The target is a DUF2508 family protein from Evtepia, possibly a single domain of it.

Target sequence: MAKSSPPTQAQSLRRHLEETSRDLAAAQAGFDQTADRDLLEYYLYEISALRAKHTYLLRQMKSLETEATS

Starting nanobody, numbered sequentially along the chain: QVQLQESGGGLVQPGGSLRLSCAASGSILSYNLLGWYRQAPGKQREQVATIGSRSKTNYADSVKGRFTISRDNAKNTVYLQMNSLKPEDTAVYYCNAFRATRRGRRDDSWGQGTQVTVSS

Modelled complex:
């Protein structure tokens, strides 16, 4: 039970992943509900950025799990 | 991707009315945004009116209160009711159907346009 315990780092990554997932859902809702073409285009860029961030965070979580087992 | 065909354009006196129709070759339910755009000679194409899948609408300031966009999903048709027409409304009017996926694929379908001329 070392102080550099994986739960603190893992807890931080899980929190950021959850926040990113909520932001993505909100952006998707905005995309689905607007009638403004320029705002639709904005949401497409925001969704793309959030998907990239989500993928990055997921890889960090998986890397943390893999290192713990190797 | 649907094919779109506009109708209802023509010559009208200032203050008059026209109703434009845009018939789609298939279901319009898969499109996120349906709309009318117009282009006058020598000008850029501009948005006139749009309607979303949840029937939320957006209008150019120059047409608010005079134009009304609507849709009939059963007939796969979008309408533009144009009232109190002015000479500055003279343009070719284009129907557009726009969709995009969460993964960023974009798909625009455009009609060939219908001429509206408001002559004093």

All structures and changes in binding described here are computed predictions, and none has been measured.

What happens with T50N and N58D in the binder's CDR2, where Thr50 hydrogen-bonds to the backbone of the target's Ala35 and Asn58 rests against that same loop residue? The variant scores level with the starting design, which remains the incumbent. Asn50 keeps the hydrogen bond. Asp58 reaches the target's Asp36, but repulsion between the two acids may cancel the benefit.

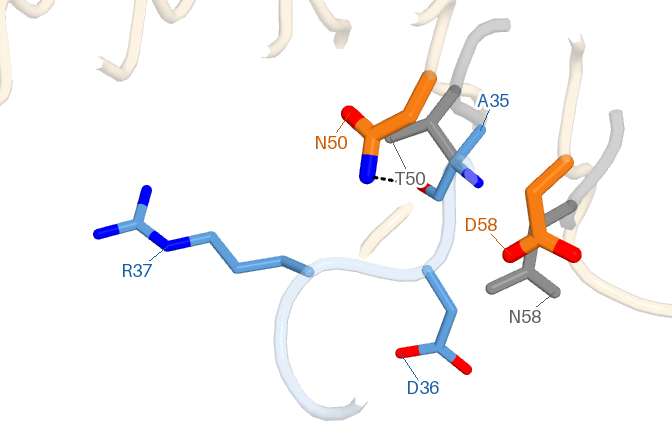
N58D and T50N near the target's Ala35, Asp36 and Arg37, with old side chains gray, new ones orange and target residues blue. Here and below, any dashes link polar atoms that lie close in one sampled model; the description keeps to bonds found in a majority of the models.

How do L33S in CDR1 and F98L in CDR3 fare? Both original side chains lie against the target's Arg37 and Leu40, and Leu33 also meets its Ala35. The pair is computed to be unfavorable, and no reliable binding pose emerges. Shrinking two neighbors of the same helix probably removes nonpolar packing, though their effects cannot be separated.

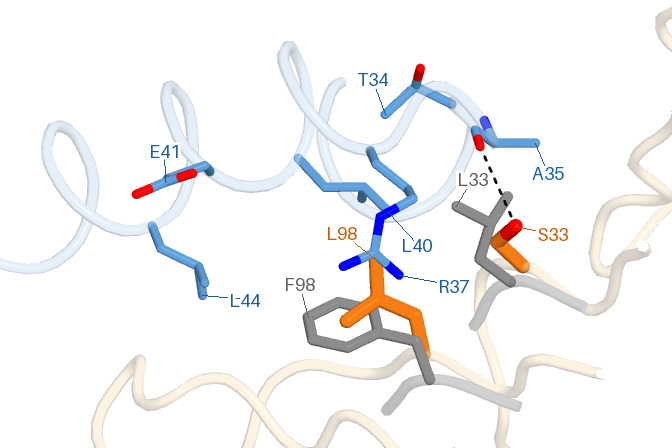
L33S and F98L beside the target's Ala35, Arg37 and Leu40.

What about K56S with F98Q, replacing a CDR2 lysine that touches the target's Ala35 and the ring that covers its Arg37 and Leu40? The calculation disfavors this variant and cannot place it with confidence. A polar glutamine is plausibly a poor partner for leucine, but shortening the lysine could also matter.

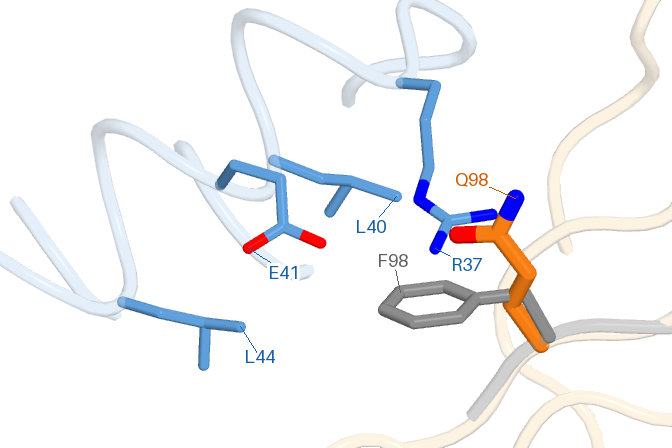
F98Q overlaid on the earlier pose, with the target's Arg37, Leu40, Glu41 and Leu44.

What does N58F do alone, at the asparagine resting on the target's Ala35? It scores above the starting design and becomes the incumbent. Phe58 spans the target's Ala35 and Asp36, while the binder's framework Gln47 gains hydrogen bonds to the target's Asp36 and Arg37 backbone. A broad, uncharged ring seems to seat this loop well.

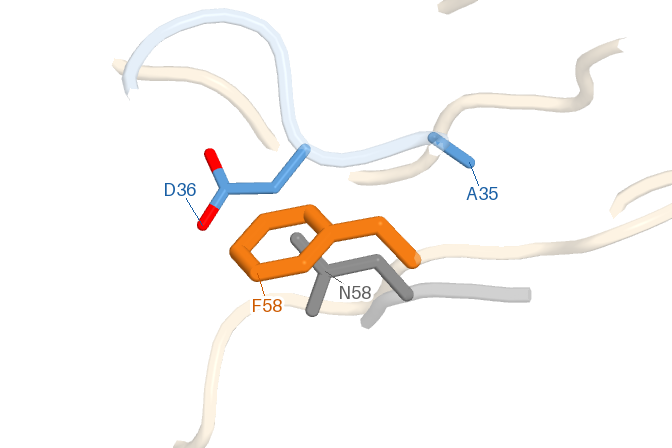
N58F beside the target's Ala35 and Asp36.

What follows from G52E and D108F, when Gly52 in CDR2 just grazes the target's Ala35 and Asp108 in CDR3 forms a salt bridge with its Arg37? The variant falls far below the incumbent, with no dependable pose. Phenylalanine cannot supply the charge pair, and glutamate may crowd a spot that held no side chain.

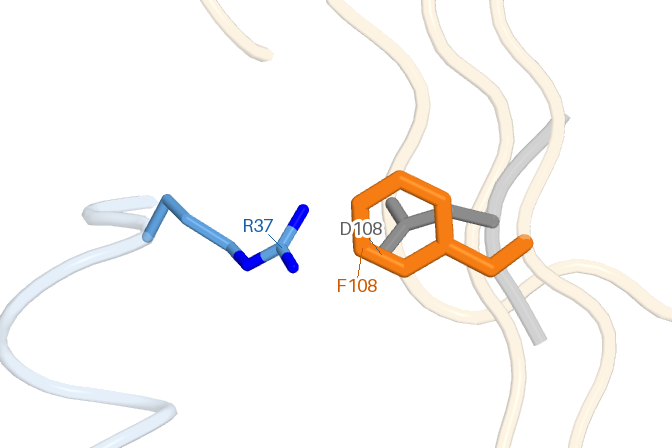
D108F overlaid on the earlier pose, with the target's Arg37.

How much does R103F matter, given that this CDR3 arginine presses against a like charge, the target's Arg51? The calculation is essentially indifferent, and the incumbent stays. Phe103 makes no lasting contact, so any relief from repulsion may be offset by lost packing.

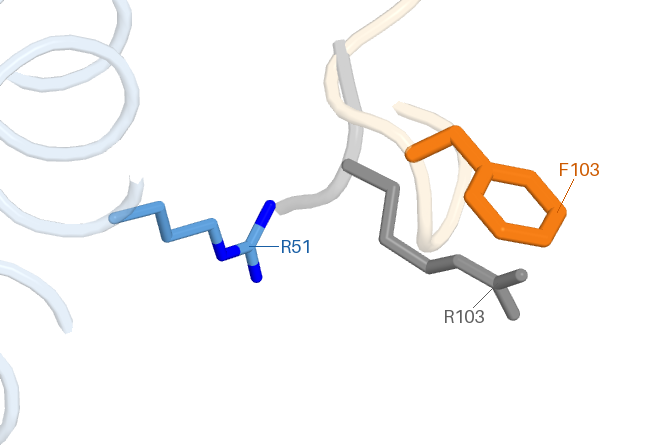
R103F near the target's Arg51.

What if L33F accompanies G52E? The binder's Leu33 now contacts the target's Ala35 and Arg37, with Gly52 at the edge of that alanine. This combination is strongly disfavored by the calculation, and its placement is uncertain. Both replacements add bulk near the same target loop, so crowding is a reasonable guess.

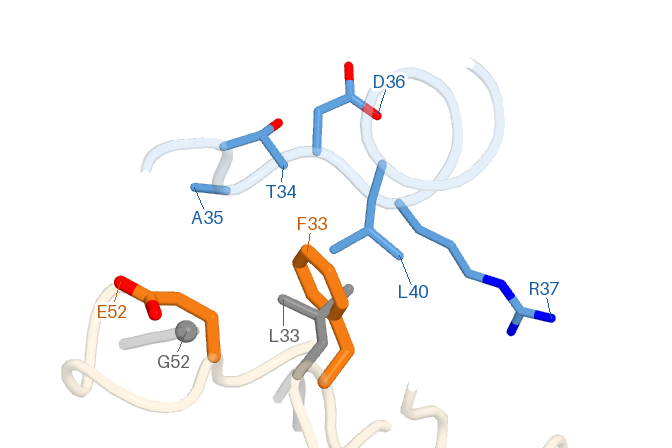
L33F and G52E around the target's Thr34, Ala35, Asp36 and Arg37.

What do F98I and R102N bring to CDR3? Here Phe98 covers the target's Arg37, Leu40 and Leu44, while Arg102 touches its Gln28 and pairs with its Asp32. The variant is computed to be highly unfavorable and yields no trustworthy pose. Isoleucine lacks the ring's reach and asparagine lacks the charge, so two anchors may weaken together.

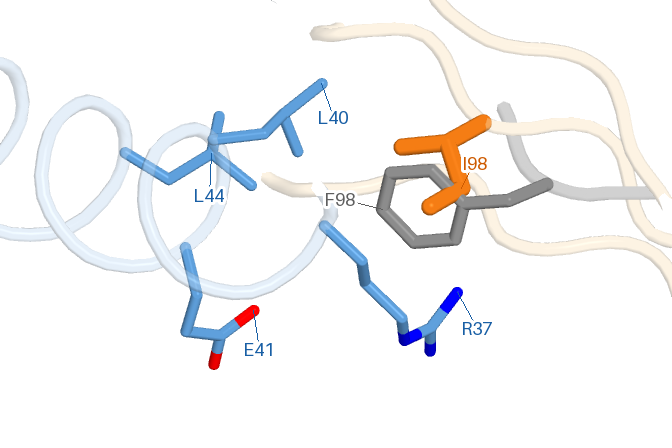
F98I beside the target's Arg37, Leu40, Glu41 and Leu44.

How does the binder respond to L33F, F58L and N96R? Leu33 meets the target's Ala35 and Arg37, Phe58 its Ala35 and Asp36, and Asn96 in CDR3 only brushes its Arg37. The variant scores far below the incumbent, without a convincing pose. Possible causes include crowding at 33, the missing ring at 58 and a new positive charge near the target's arginine.

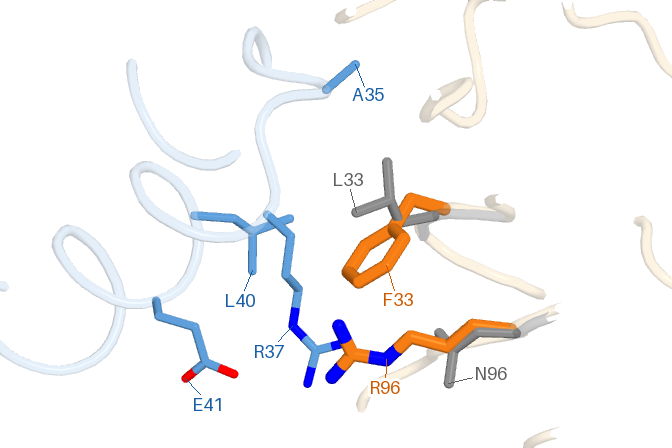
L33F and N96R overlaid on the earlier pose, with the target's Ala35, Arg37, Leu40 and Glu41.

What comes of F58W and R103Y, replacing the ring on the target's Ala35 and Asp36 and the arginine against its Arg51? The computed result is about even, so neither is kept. Trp58 preserves the packing and hydrogen-bonds to the target's Asp36, but the binder's Gln47 trades its own bond there for one to the target's Ala35 backbone. Tyr103 finds no stable partner. Either ring appears to serve at 58.

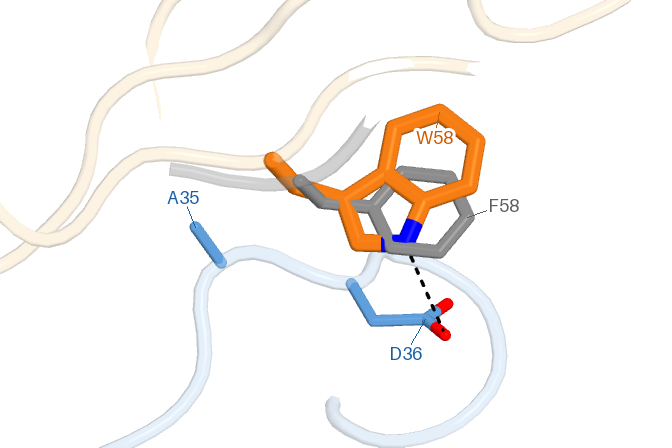
F58W beside the target's Ala35 and Asp36.

And what is the effect of F58A, at that same contact with the target's Ala35 and Asp36? It is computed to be very unfavorable, leaving the pose unresolved. This single replacement isolates the side chain's importance: a methyl group presumably covers too little of the loop.

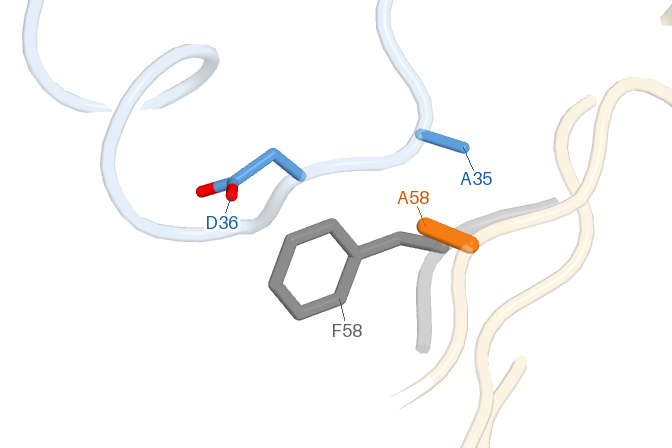
F58A beside the target's Ala35 and Asp36.

Where do G52R, F98I and D108S lead? They alter the glycine skirting the target's Ala35, the ring on its Arg37, Leu40 and Leu44, and the salt bridge to its Arg37. The calculation heavily disfavors the set and settles on no pose. Added bulk, reduced packing and a lost charge pair could each contribute.

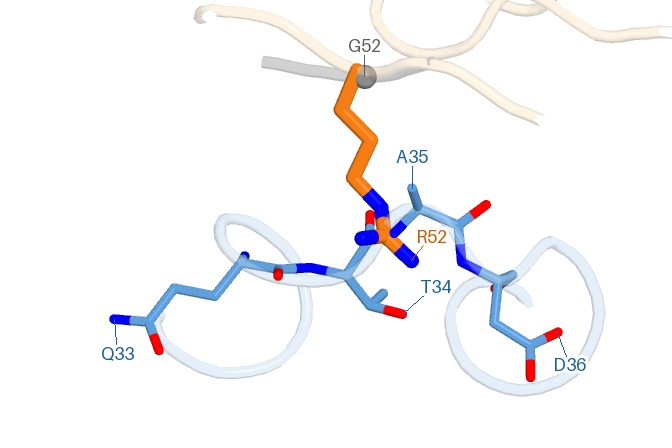
G52R overlaid on the earlier pose, with the target's Gln33, Thr34, Ala35 and Asp36.

What happens with R102Y and R103E, where the first arginine contacts the target's Gln28 and Asp32 and the second abuts its Arg51? The pair is favored by the calculation and carried forward. Tyr102 lies across the target's Gln28, Phe31, Asp32 and Ile47, replacing the salt bridge to Asp32 with a hydrogen bond. Glu103 only skims the target's Arg51 but no longer repels it. The tyrosine's wider packing probably helps, although it is not tested alone.

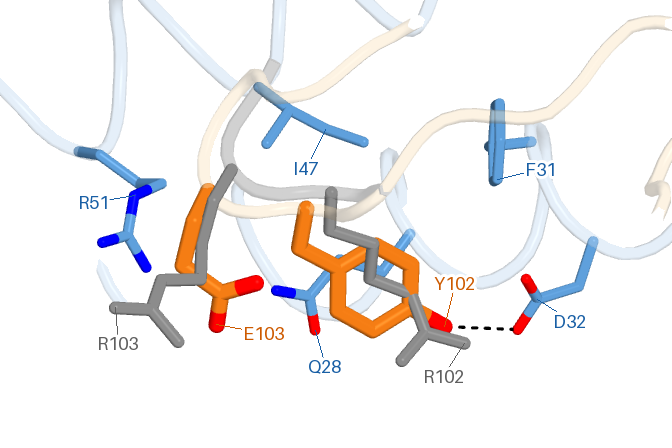
R102Y and R103E with the target's Gln28, Phe31, Asp32, Ile47 and Arg51.

How do F98N, E103D and D108E compare? Phe98 still spans the target's Arg37, Leu40 and Leu44, Glu103 is near its Arg51, and Asp108 pairs with its Arg37. The variant lands far below the incumbent. Both acids keep their contacts, and the binder's Tyr37 gains a hydrogen bond to the target's Arg37, but Asn98 hardly reaches the target's Leu40. Loss of the ring's packing is the likeliest explanation.

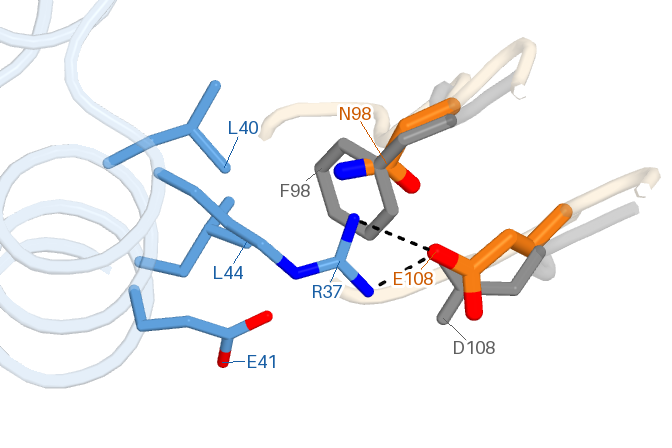
F98N and D108E with the target's Arg37, Leu40, Glu41 and Leu44.

What about T50A with R105I, changing the threonine bonded to the target's Ala35 backbone and a CDR3 arginine with no regular contact? This is computed to be unfavorable. Ala50 cannot make the threonine's bond, Ile105 finds no partner, and the binder's Ser53 loses a bond to the target's Asp32 backbone. These losses may go uncompensated in this setting.

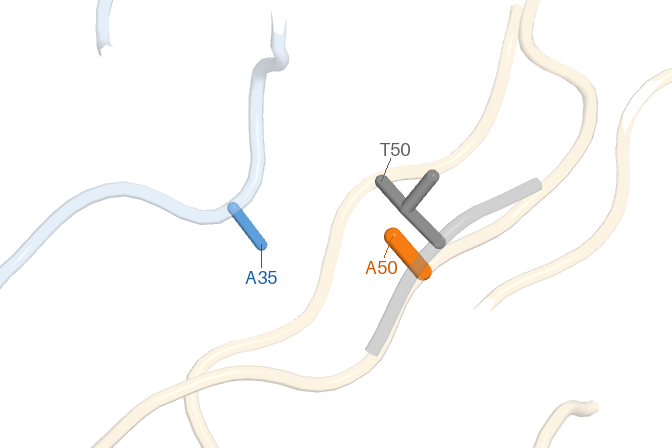
T50A beside the target's Ala35.

What if R105I instead accompanies R54F in CDR2, when neither arginine consistently touches the target? The variant scores above the incumbent and takes its place. Phe54 has no persistent contact, and Ile105 only grazes the target's Glu41 and Leu44. Elsewhere, the binder's Glu103 gains a salt bridge to the target's Arg51 and Lys56 bonds to the target's Gln33 backbone, while a few other contacts disappear. The new side chains' own contacts do not explain the gain, which may be indirect.

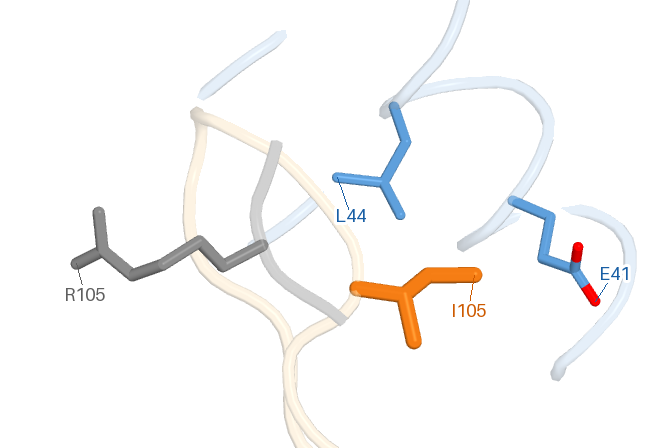
R105I with the target's Glu41 and Leu44, the old binder overlaid on the new pose.

How do L33N, T50A and T57I play out? Leu33 rests on the target's Ala35 and Arg37, Thr50 bonds to its Ala35 backbone, and Thr57 in CDR2 lightly touches that alanine. The trio is computed to be favorable and becomes the incumbent. All three new side chains make only marginal contact. However, the binder's Phe54 now packs against the target's Asp32, Ile105 against its Glu41, and Gln47 switches a bond from its Asp36 to its Ala35 backbone. A small repositioning may be responsible, and Thr50's bond is evidently dispensable here.

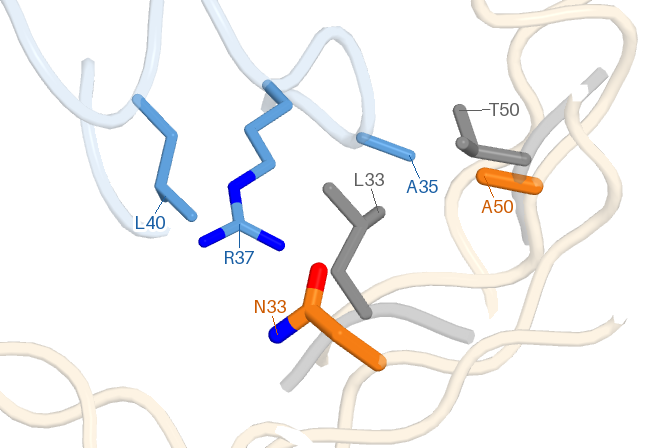
L33N and T50A with the target's Ala35, Arg37 and Leu40.

What results from F54R, Y102R and D107Y? Phe54 lies on the target's Asp32, Tyr102 covers its Gln28, Phe31, Asp32 and Ile47, and Asp107 in CDR3 has no regular partner. The calculation strongly disfavors the variant. Both arginines form salt bridges with the target's Asp32, yet Arg102 misses its Ile47, and Tyr107 stays unengaged. Two charges sharing one acid seem a poor exchange for aromatic packing, though an indirect effect of Tyr107 is possible.

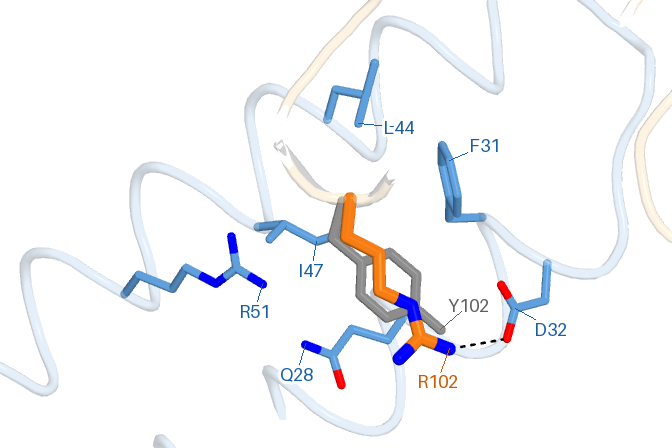
Y102R with the target's Gln28, Phe31, Asp32 and Ile47.

The best design overall carries L33N, T50A, R54F, T57I, N58F, R102Y, R103E and R105I. It scores far above the starting nanobody, and its interface is predicted with confidence.

Final sequence: QVQLQESGGGLVQPGGSLRLSCAASGSILSYNNLGWYRQAPGKQREQVAAIGSFSKIFYADSVKGRFTISRDNAKNTVYLQMNSLKPEDTAVYYCNAFRATYEGIRDDSWGQGTQVTVSS

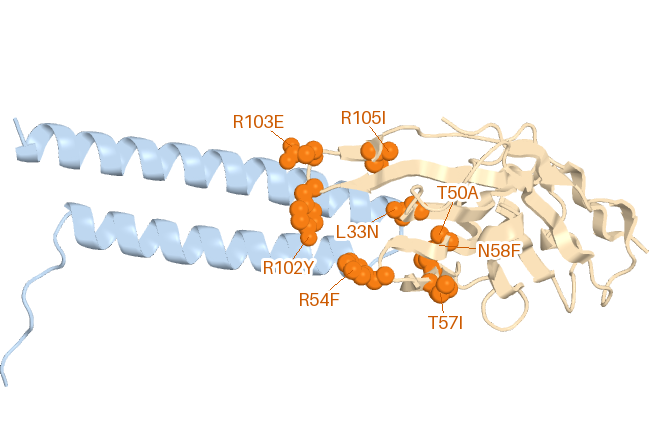
The whole final complex, with the target pale blue, the binder pale orange and side chains that differ from the start shown as orange spheres.

For this target, the predictions favor three aromatic anchors on the binder: phenylalanine or tryptophan at 58 over the target's Ala35 and Asp36, phenylalanine at 98 against its Arg37 and Leu40, and tyrosine at 102 across its Gln28, Phe31, Asp32 and Ile47. The evidence is most direct at 58, since the other two were only changed in combination.

Around these, the favored binder has acids at 108 and 103 to pair with the target's Arg37 and Arg51, and Gln47 to hydrogen-bond with the target's backbone at Ala35 and Arg37. Phe54 and Ile105 add packing against the target's Asp32 and its Glu41 and Leu44, respectively.

The calculations argue against alanine at 58, giving up the ring at 98, and trading the rings at 54 and 102 together for arginines. Variants with a large charged residue at 52, phenylalanine at 33 or no acid at 108 also score poorly, although each carries other replacements that may share the blame.